Interviewer: Which surface does this nanobody cover on its target, a MORN repeat variant from Streptomycetaceae?

The target sequence is MQRINFDDPDVGKDEDLRVVYRDELFTGEVEEFAGDARVALSTYRDGVPDGPTIEWYPDGTLRSKGSLRMGQVVGEFKDWHPNGVLAVSRIFDERTTLVEHYEWDRNGLPTLTWRFADEEAAHSAW

The starting nanobody is QVQLVESGGGLVQAGGSLRLSCAASGSTSGINMMGWYRQAPGKQRELVAAINSGGNIQYADSVKGRFTLSRDNAKNTVYLQMNSLKPEDTAVYYCNVLTATSYWGQGTQVTVSS

This is the structural model for those sequences.
């Protein structure tokens, strides 16, 4: 799998924001650095996000991860606080609809809890 | 890191319109979704509208047909056109941008008077 740097002068985007490398739609991984530290790694097929996307804090601690299918957010996207505590979880279904959303503070206390199923049950309270 | 600048909130009469904008800057190459959430007093933050990189848009049922999300790709900016505003649309509106990481704007107040 080819891997290129986001800052490479041969990397660009076309009118539809697809990633182009040396005038061709790119298939592979794009990495981004802050100084010497890799802070992002994303996966593309024919210039479109497809596969895993991962980010790190500059010290190498995992910051976030998720995945895309043909440019669409799918499954679970997670963020962690710098201390390693889970901060955000969002779950998208196969139709790319947000169906669950959770947030926690740095101590792990819930600060947001939302589920489509709970909202549907409330509306159908018969 | 992604930085977000929101604008366009304010006070409007019921039935009126407002347009919110959110411009993203910084490490914007990996933006996978951009959109708007809102939080009314005493309620949890809820999705209003979001667009992913493939162009699919999700709207909350409560705003569908009245609100329109659009994106200016060259400026990494999303706009929320809010028409036929109701008092129940009163909330702080937050821009959200998703790379793998979730980024939030500072929020802009929208107040709809009867």
């Amino acid at each position: 799998m080819q891997r290129i740097n986001f800052d490479d002068p041969d990397v660009g985007k076309d009118e539809d924001l697809r990633v182009v490398y040396r005038d061709e739609l790119f298939t592979g991984e794009v990495e981004e650095f802050a100084g010497d530290a890799r802070v992002a790694l994303s996966t593309y097929r024919d210039g479109v996000p497809d596969g895993p996307t991962i980010e790190w804090y500059p010290d190498g601690t995992l910051r976030s991860k998720g995945s895309l299918r043909m440019g669409q957010v799918v499954g679970e996207f997670k963020d962690w606080h710098p201390n390693g505590v889970l901060a955000v979880s969002r779950i998208f279904d196969e139709r790319t609809t947000l169906v669950e959303h959770y947030e926690w503070d740095r101590n792990g206390l819930p600060t947001l809890t939302w589920r489509f199923a709970d909202e549907e049950a409330a509306h159908s309270a018969w | 890191q992604v930085q977000l600048v929101e604008s366009g909130g304010g006070l409007v009469q019921a039935g009126g319109s407002l347009r919110l904008s959110c411009a993203a800057s910084g490490s914007t190459s990996g933006i996978n979704m951009m959109g708007w959430y809102r939080q009314a007093p005493g309620k949890q933050r809820e999705l209003v509208a979001a667009i992913n990189s493939g162009g699919n848009i999700q709207y909350a049922d409560s705003v569908k047909g009245r609100f329109t999300l659009s994106r200016d790709n060259a400026k990494n900016t999303v706009y929320l056109q809010m028409n036929s505003l109701k008092p129940e649309d009163t909330a702080v509106y937050y821009c959200n941008v998703l790379t793998a990481t979730s980024y939030w704007g500072q929020g802009t107040q929208v107040t709809v008077s009867s």

Designer: It covers a row of strands and neighbouring loops, where the target's hydrophobic V73, F77 and F92 lie among charged residues such as E55, R63, D79 and R90. Numbering runs sequentially along each chain, with no antibody scheme. All structures and binding effects here are predicted by computation rather than measured. Each trial is compared with the baseline, the best design so far.

Interviewer: What happens with G30F in CDR1 and Y103E in CDR3?

Designer: The pair ranks far worse. Binder F30 only grazes target Y44, as the glycine does, so the ring adds little. Binder E103 gives up the tyrosine's faint contact with target E55 and R63 and finds no lasting partner. Either replacement could be responsible.

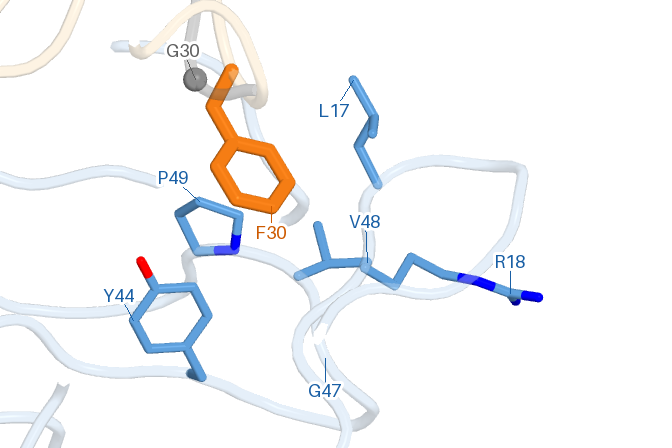
G30F near target Y44 and P49, with the old binder laid onto the new pose, the old side chain gray, the new one orange and target residues blue. Here and below, any dashes link polar atoms that lie close in one sampled model; the discussion ignores those that don't recur across predictions.

Interviewer: And N32E, in CDR1?

Designer: It ranks far worse. The glutamate keeps the asparagine's contact with target L68 and adds P49, while binder M33 loses target V73. A charge may be poorly accommodated against these nonpolar neighbours.

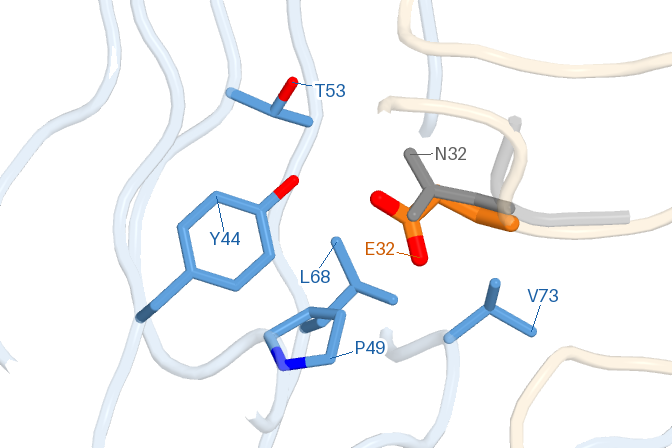
N32E with target P49, L68 and V73.

Interviewer: How does T101L fare in CDR3?

Designer: Far worse than the baseline. The binder's threonine hydrogen-bonds to target E55 and S64, and leucine has no hydroxyl to offer them. That may be the cost, but the variant cannot be placed reliably, so its contacts are unknown.

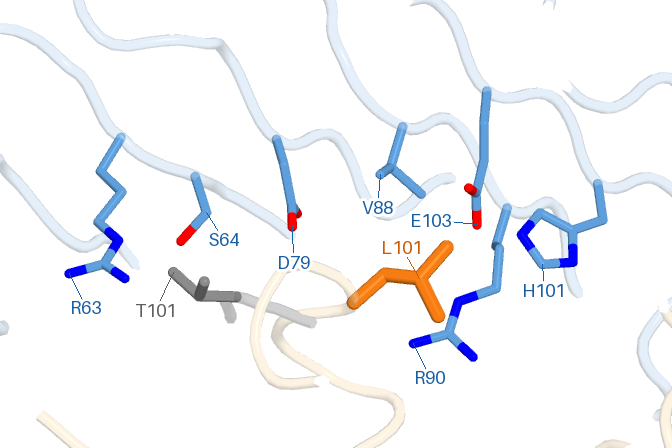
T101L near target R63, S64 and D79, with the variant laid onto the earlier design's pose.

Interviewer: What about A100V, next door?

Designer: That ranks better and becomes the baseline. Like the alanine, valine lies against target T53, E55, S64 and K65, although contact with I54 and the backbone hydrogen bonds drop out. Elsewhere, binder Y37 gains a hydrogen bond to target H101, and binder S29 lets go of the target. My inference is that a slightly larger, compact side chain fills this spot more fully.

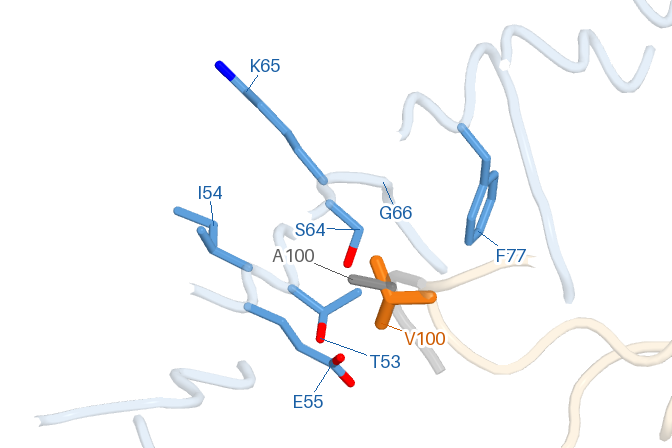
A100V among target T53, E55, S64 and K65.

Interviewer: With V100 carried forward, what do N52V in CDR2 and N96W in CDR3 do?

Designer: Together they rank worse. Binder N52 hydrogen-bonds to target T96, whereas valine only brushes that loop. Binder W96 rests against target R90 in place of the asparagine's hydrogen bond. Both replacements sacrifice polar bonds, and their effects cannot be separated.

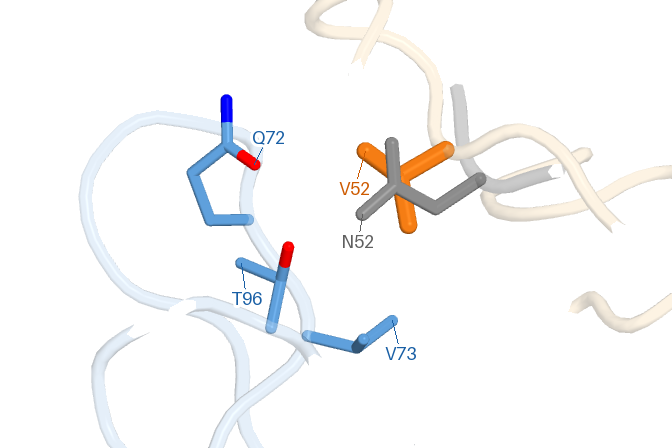
N52V beside target Q72, V73 and T96.

Interviewer: How about V100W?

Designer: The design ranks far worse. Tryptophan leaves the valine's site around target T53, S64 and K65 and leans on R63 instead. Binder L98 also loses target F77, and binder T101 its bond to target E55. The double ring seems too large for the site and may displace the loop.

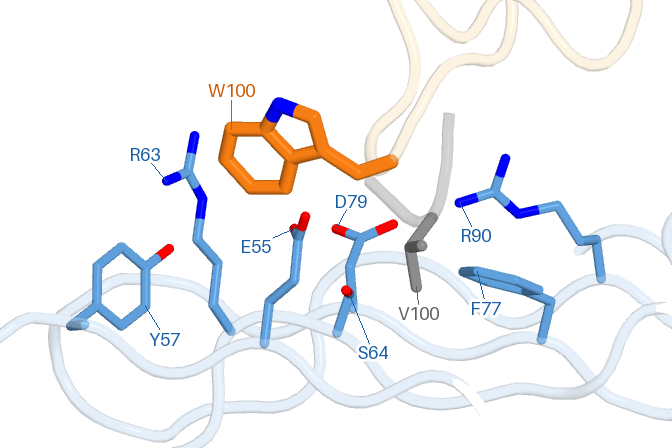
V100W with target E55, R63, S64 and F77.

Interviewer: What comes of pairing T101Y with Y103E in CDR3?

Designer: A far worse ranking. The binder gives up the threonine that bonds to target E55 and S64, and the tyrosine that skims target R63. No dependable arrangement emerges to show what the new residues do. Y103E has now appeared in two losing pairs, which makes it suspect without isolating it.

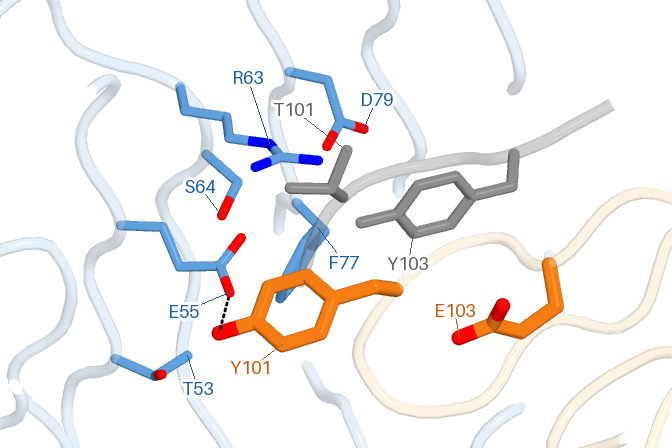
T101Y and Y103E with target E55, R63, S64 and D79.

Interviewer: And G54Y, in CDR2?

Designer: It ranks far worse, despite new contacts. The glycine's backbone hydrogen-bonds to target Q72, while tyrosine bonds to the backbone of target M70 and lies over G71 and Q72. Binder L47 loses target W114, among other shifts. The contacts do not clearly explain the drop, though the loop may need glycine's conformational freedom.

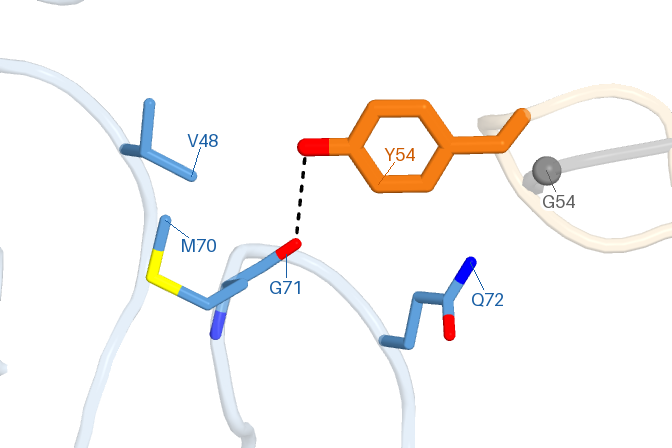
G54Y beside target M70, G71 and Q72.

Interviewer: Where do S53T in CDR2 and V97Y in CDR3 leave the design?

Designer: Ranked far worse. Threonine retains a hydroxyl but loses the serine's hydrogen bond to the backbone of target G71, and binder N52 loses its bond to the backbone of target T96. Binder Y97 has no consistent partner, where valine lightly meets target R90. A disturbed CDR2 is plausible, but the tyrosine could contribute too.

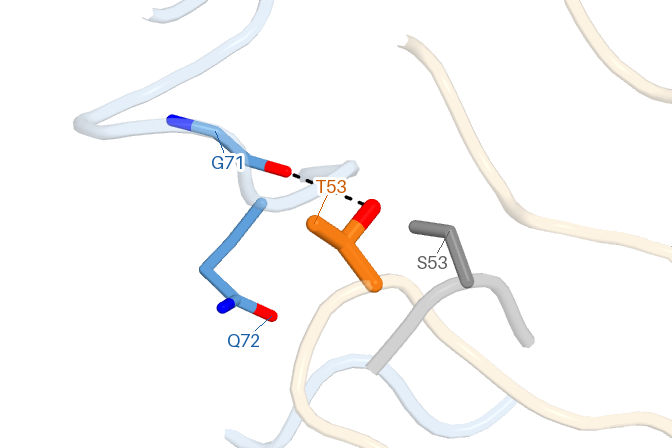
S53T next to target G71 and Q72.

Interviewer: What does S53N do alone?

Designer: It ranks worse. Asparagine only skims target G71 and Q72, and the hydrogen bond to G71 is gone again. Being polar is apparently insufficient here, and serine's short reach probably suits that backbone.

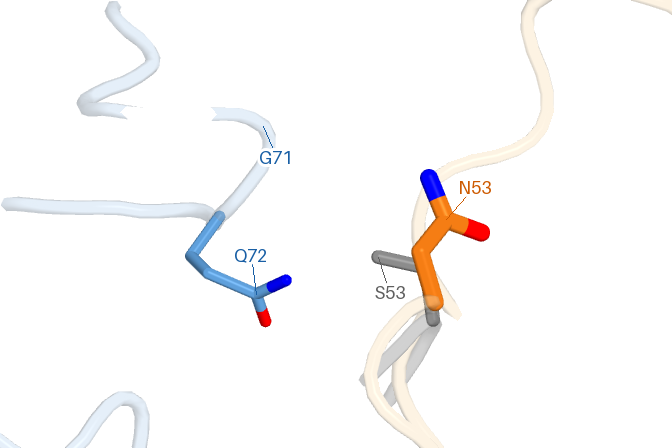
S53N next to target G71 and Q72.

Interviewer: What if L98I and V100W come together in CDR3?

Designer: They rank far worse. In the baseline, binder L98 sits against target F77, R90 and F92, with binder V100 in the adjoining site. The variant's placement is too uncertain to interpret. Since V100W does badly alone, this says little about isoleucine.

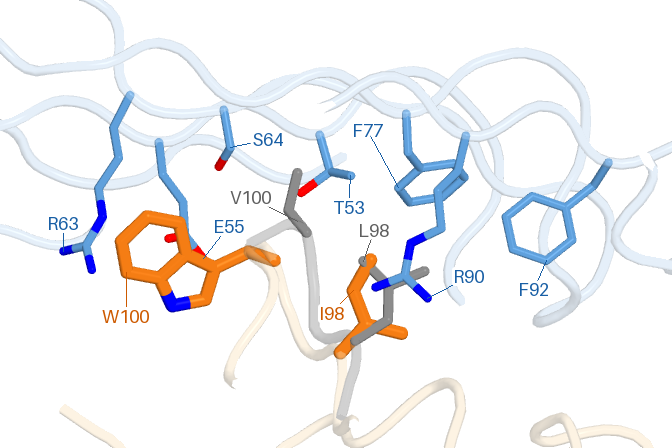
V100W and L98I near target T53, F77 and F92, with the variant laid onto the earlier design's pose.

Interviewer: And N52Y in CDR2 with T101Y in CDR3?

Designer: This combination ranks better, and both replacements join V100 in the baseline. Binder Y52 trades the asparagine's bonds to target T96 for contact with V73, F92 and T96, plus a hydrogen bond to the backbone of target L98. Binder Y101 trades the threonine's bonds for contact with target R63, S64 and D79. In the framework, binder R45 gains a salt bridge to target E103.

Tyrosine offers a broad ring and a polar tip, which plausibly suits such mixed surfaces, although neither replacement can take sole credit. The result also shows that the threonine's hydrogen bonds are dispensable in this setting.

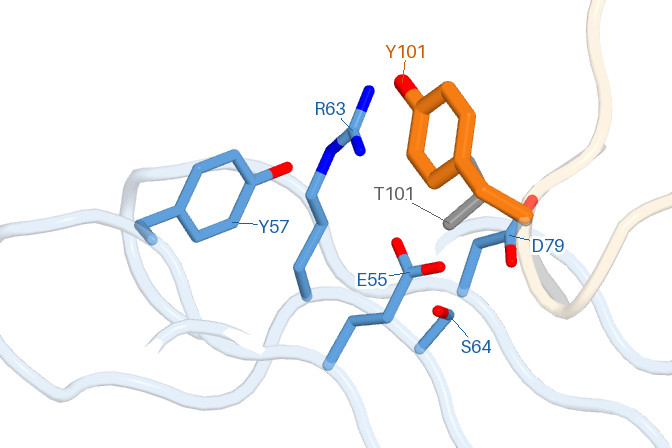
T101Y with target E55, R63, S64 and D79.

Interviewer: From there, how does Y101V do?

Designer: It ranks far worse. Valine touches target E55, R63 and S64 but no longer reaches D79, and binder Y103 loses its hydrogen bond to target R63. This single replacement supports the value of Y101 in this baseline. A small, purely nonpolar side chain seems a poor match for the charged patch.

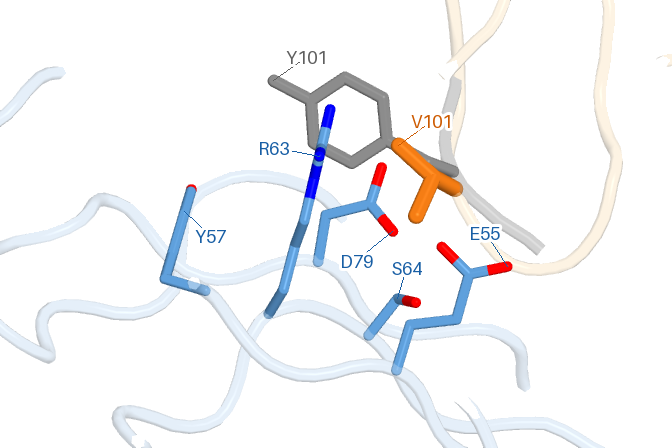
Y101V with target E55, R63, S64 and D79.

Interviewer: What about L98N with Y101L, both in CDR3?

Designer: Far worse is how they rank. One puts a polar amide where the binder's leucine meets target F77 and F92, and the other removes the ring lying along target R63, S64 and D79. Either could hurt, but the prediction settles on no trustworthy position for the binder.

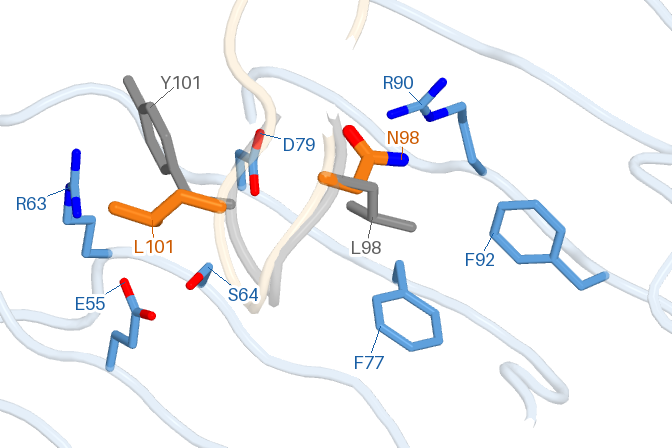
Y101L and L98N near target R63, D79, F77 and F92, with the variant laid onto the earlier design's pose.

Interviewer: And Y52A in CDR2 with Y103G in CDR3?

Designer: The variant ranks far worse, and it docks differently. Binder A52 meets target G71 instead of the V73, F92 and T96 patch, while binder G103 cannot supply the tyrosine's hydrogen bond to target R63. Removing both rings probably loosens the original fit, but their shares are unknown.

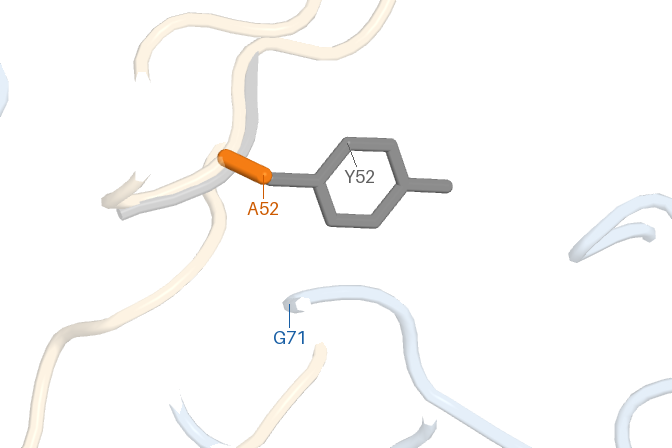
Y52A and target G71, with the old binder laid onto the new pose.

Interviewer: How does V100F turn out in CDR3?

Designer: It ranks far worse. Phenylalanine keeps target T53 and F77 and adds E55, but loses S64 and K65. The binder's R45 salt bridge and the contact of its Y52 with target V73 also disappear. As with tryptophan, excess bulk appears to unsettle the wider interface.

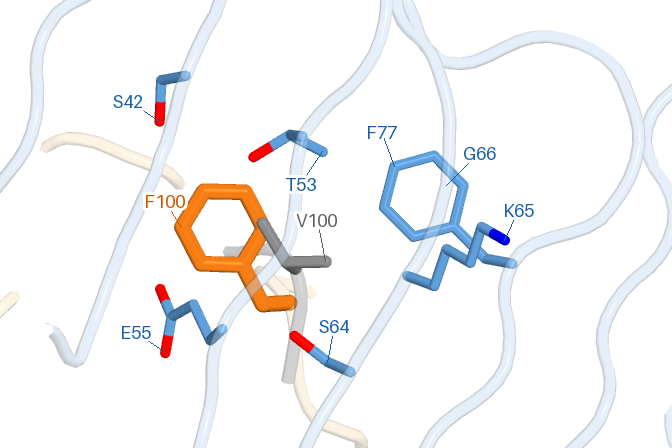
V100F among target T53, E55, S64, K65 and F77.

Interviewer: Which design is best overall?

Designer: The one carrying N52Y, A100V and T101Y. It ranks better than the start, and its interface is predicted with confidence.

Its sequence is QVQLVESGGGLVQAGGSLRLSCAASGSTSGINMMGWYRQAPGKQRELVAAIYSGGNIQYADSVKGRFTLSRDNAKNTVYLQMNSLKPEDTAVYYCNVLTVYSYWGQGTQVTVSS

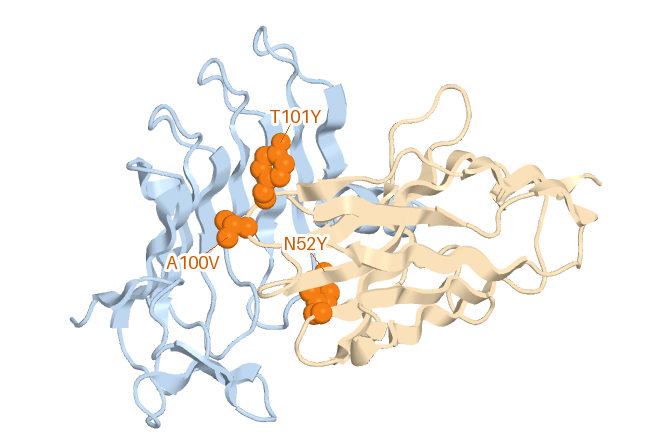
The whole final complex, with the target pale blue, the binder pale orange and side chains that differ from the start as orange spheres.

Interviewer: So what does this target want from a binder?

Designer: The predictions favor a compact hydrophobic side chain at binder position 100, against target T53, S64, K65 and F77, where valine outranks alanine and large rings. They favor tyrosine at binder 101, along target R63, S64 and D79, together with tyrosine at binder 52, over target V73, F92 and T96. Binder S53 and G54 are best kept small beside target G71 and Q72.

The best model also keeps binder L98 against target F77 and F92, binder Y103 bonded to target R63, and binder Y37, N96 and S102 bonded to target R90, although no trial tests these individually. The predictions argue against glutamate at binder 32, large rings at 54 or 100, asparagine at 53, and leucine or valine at 101.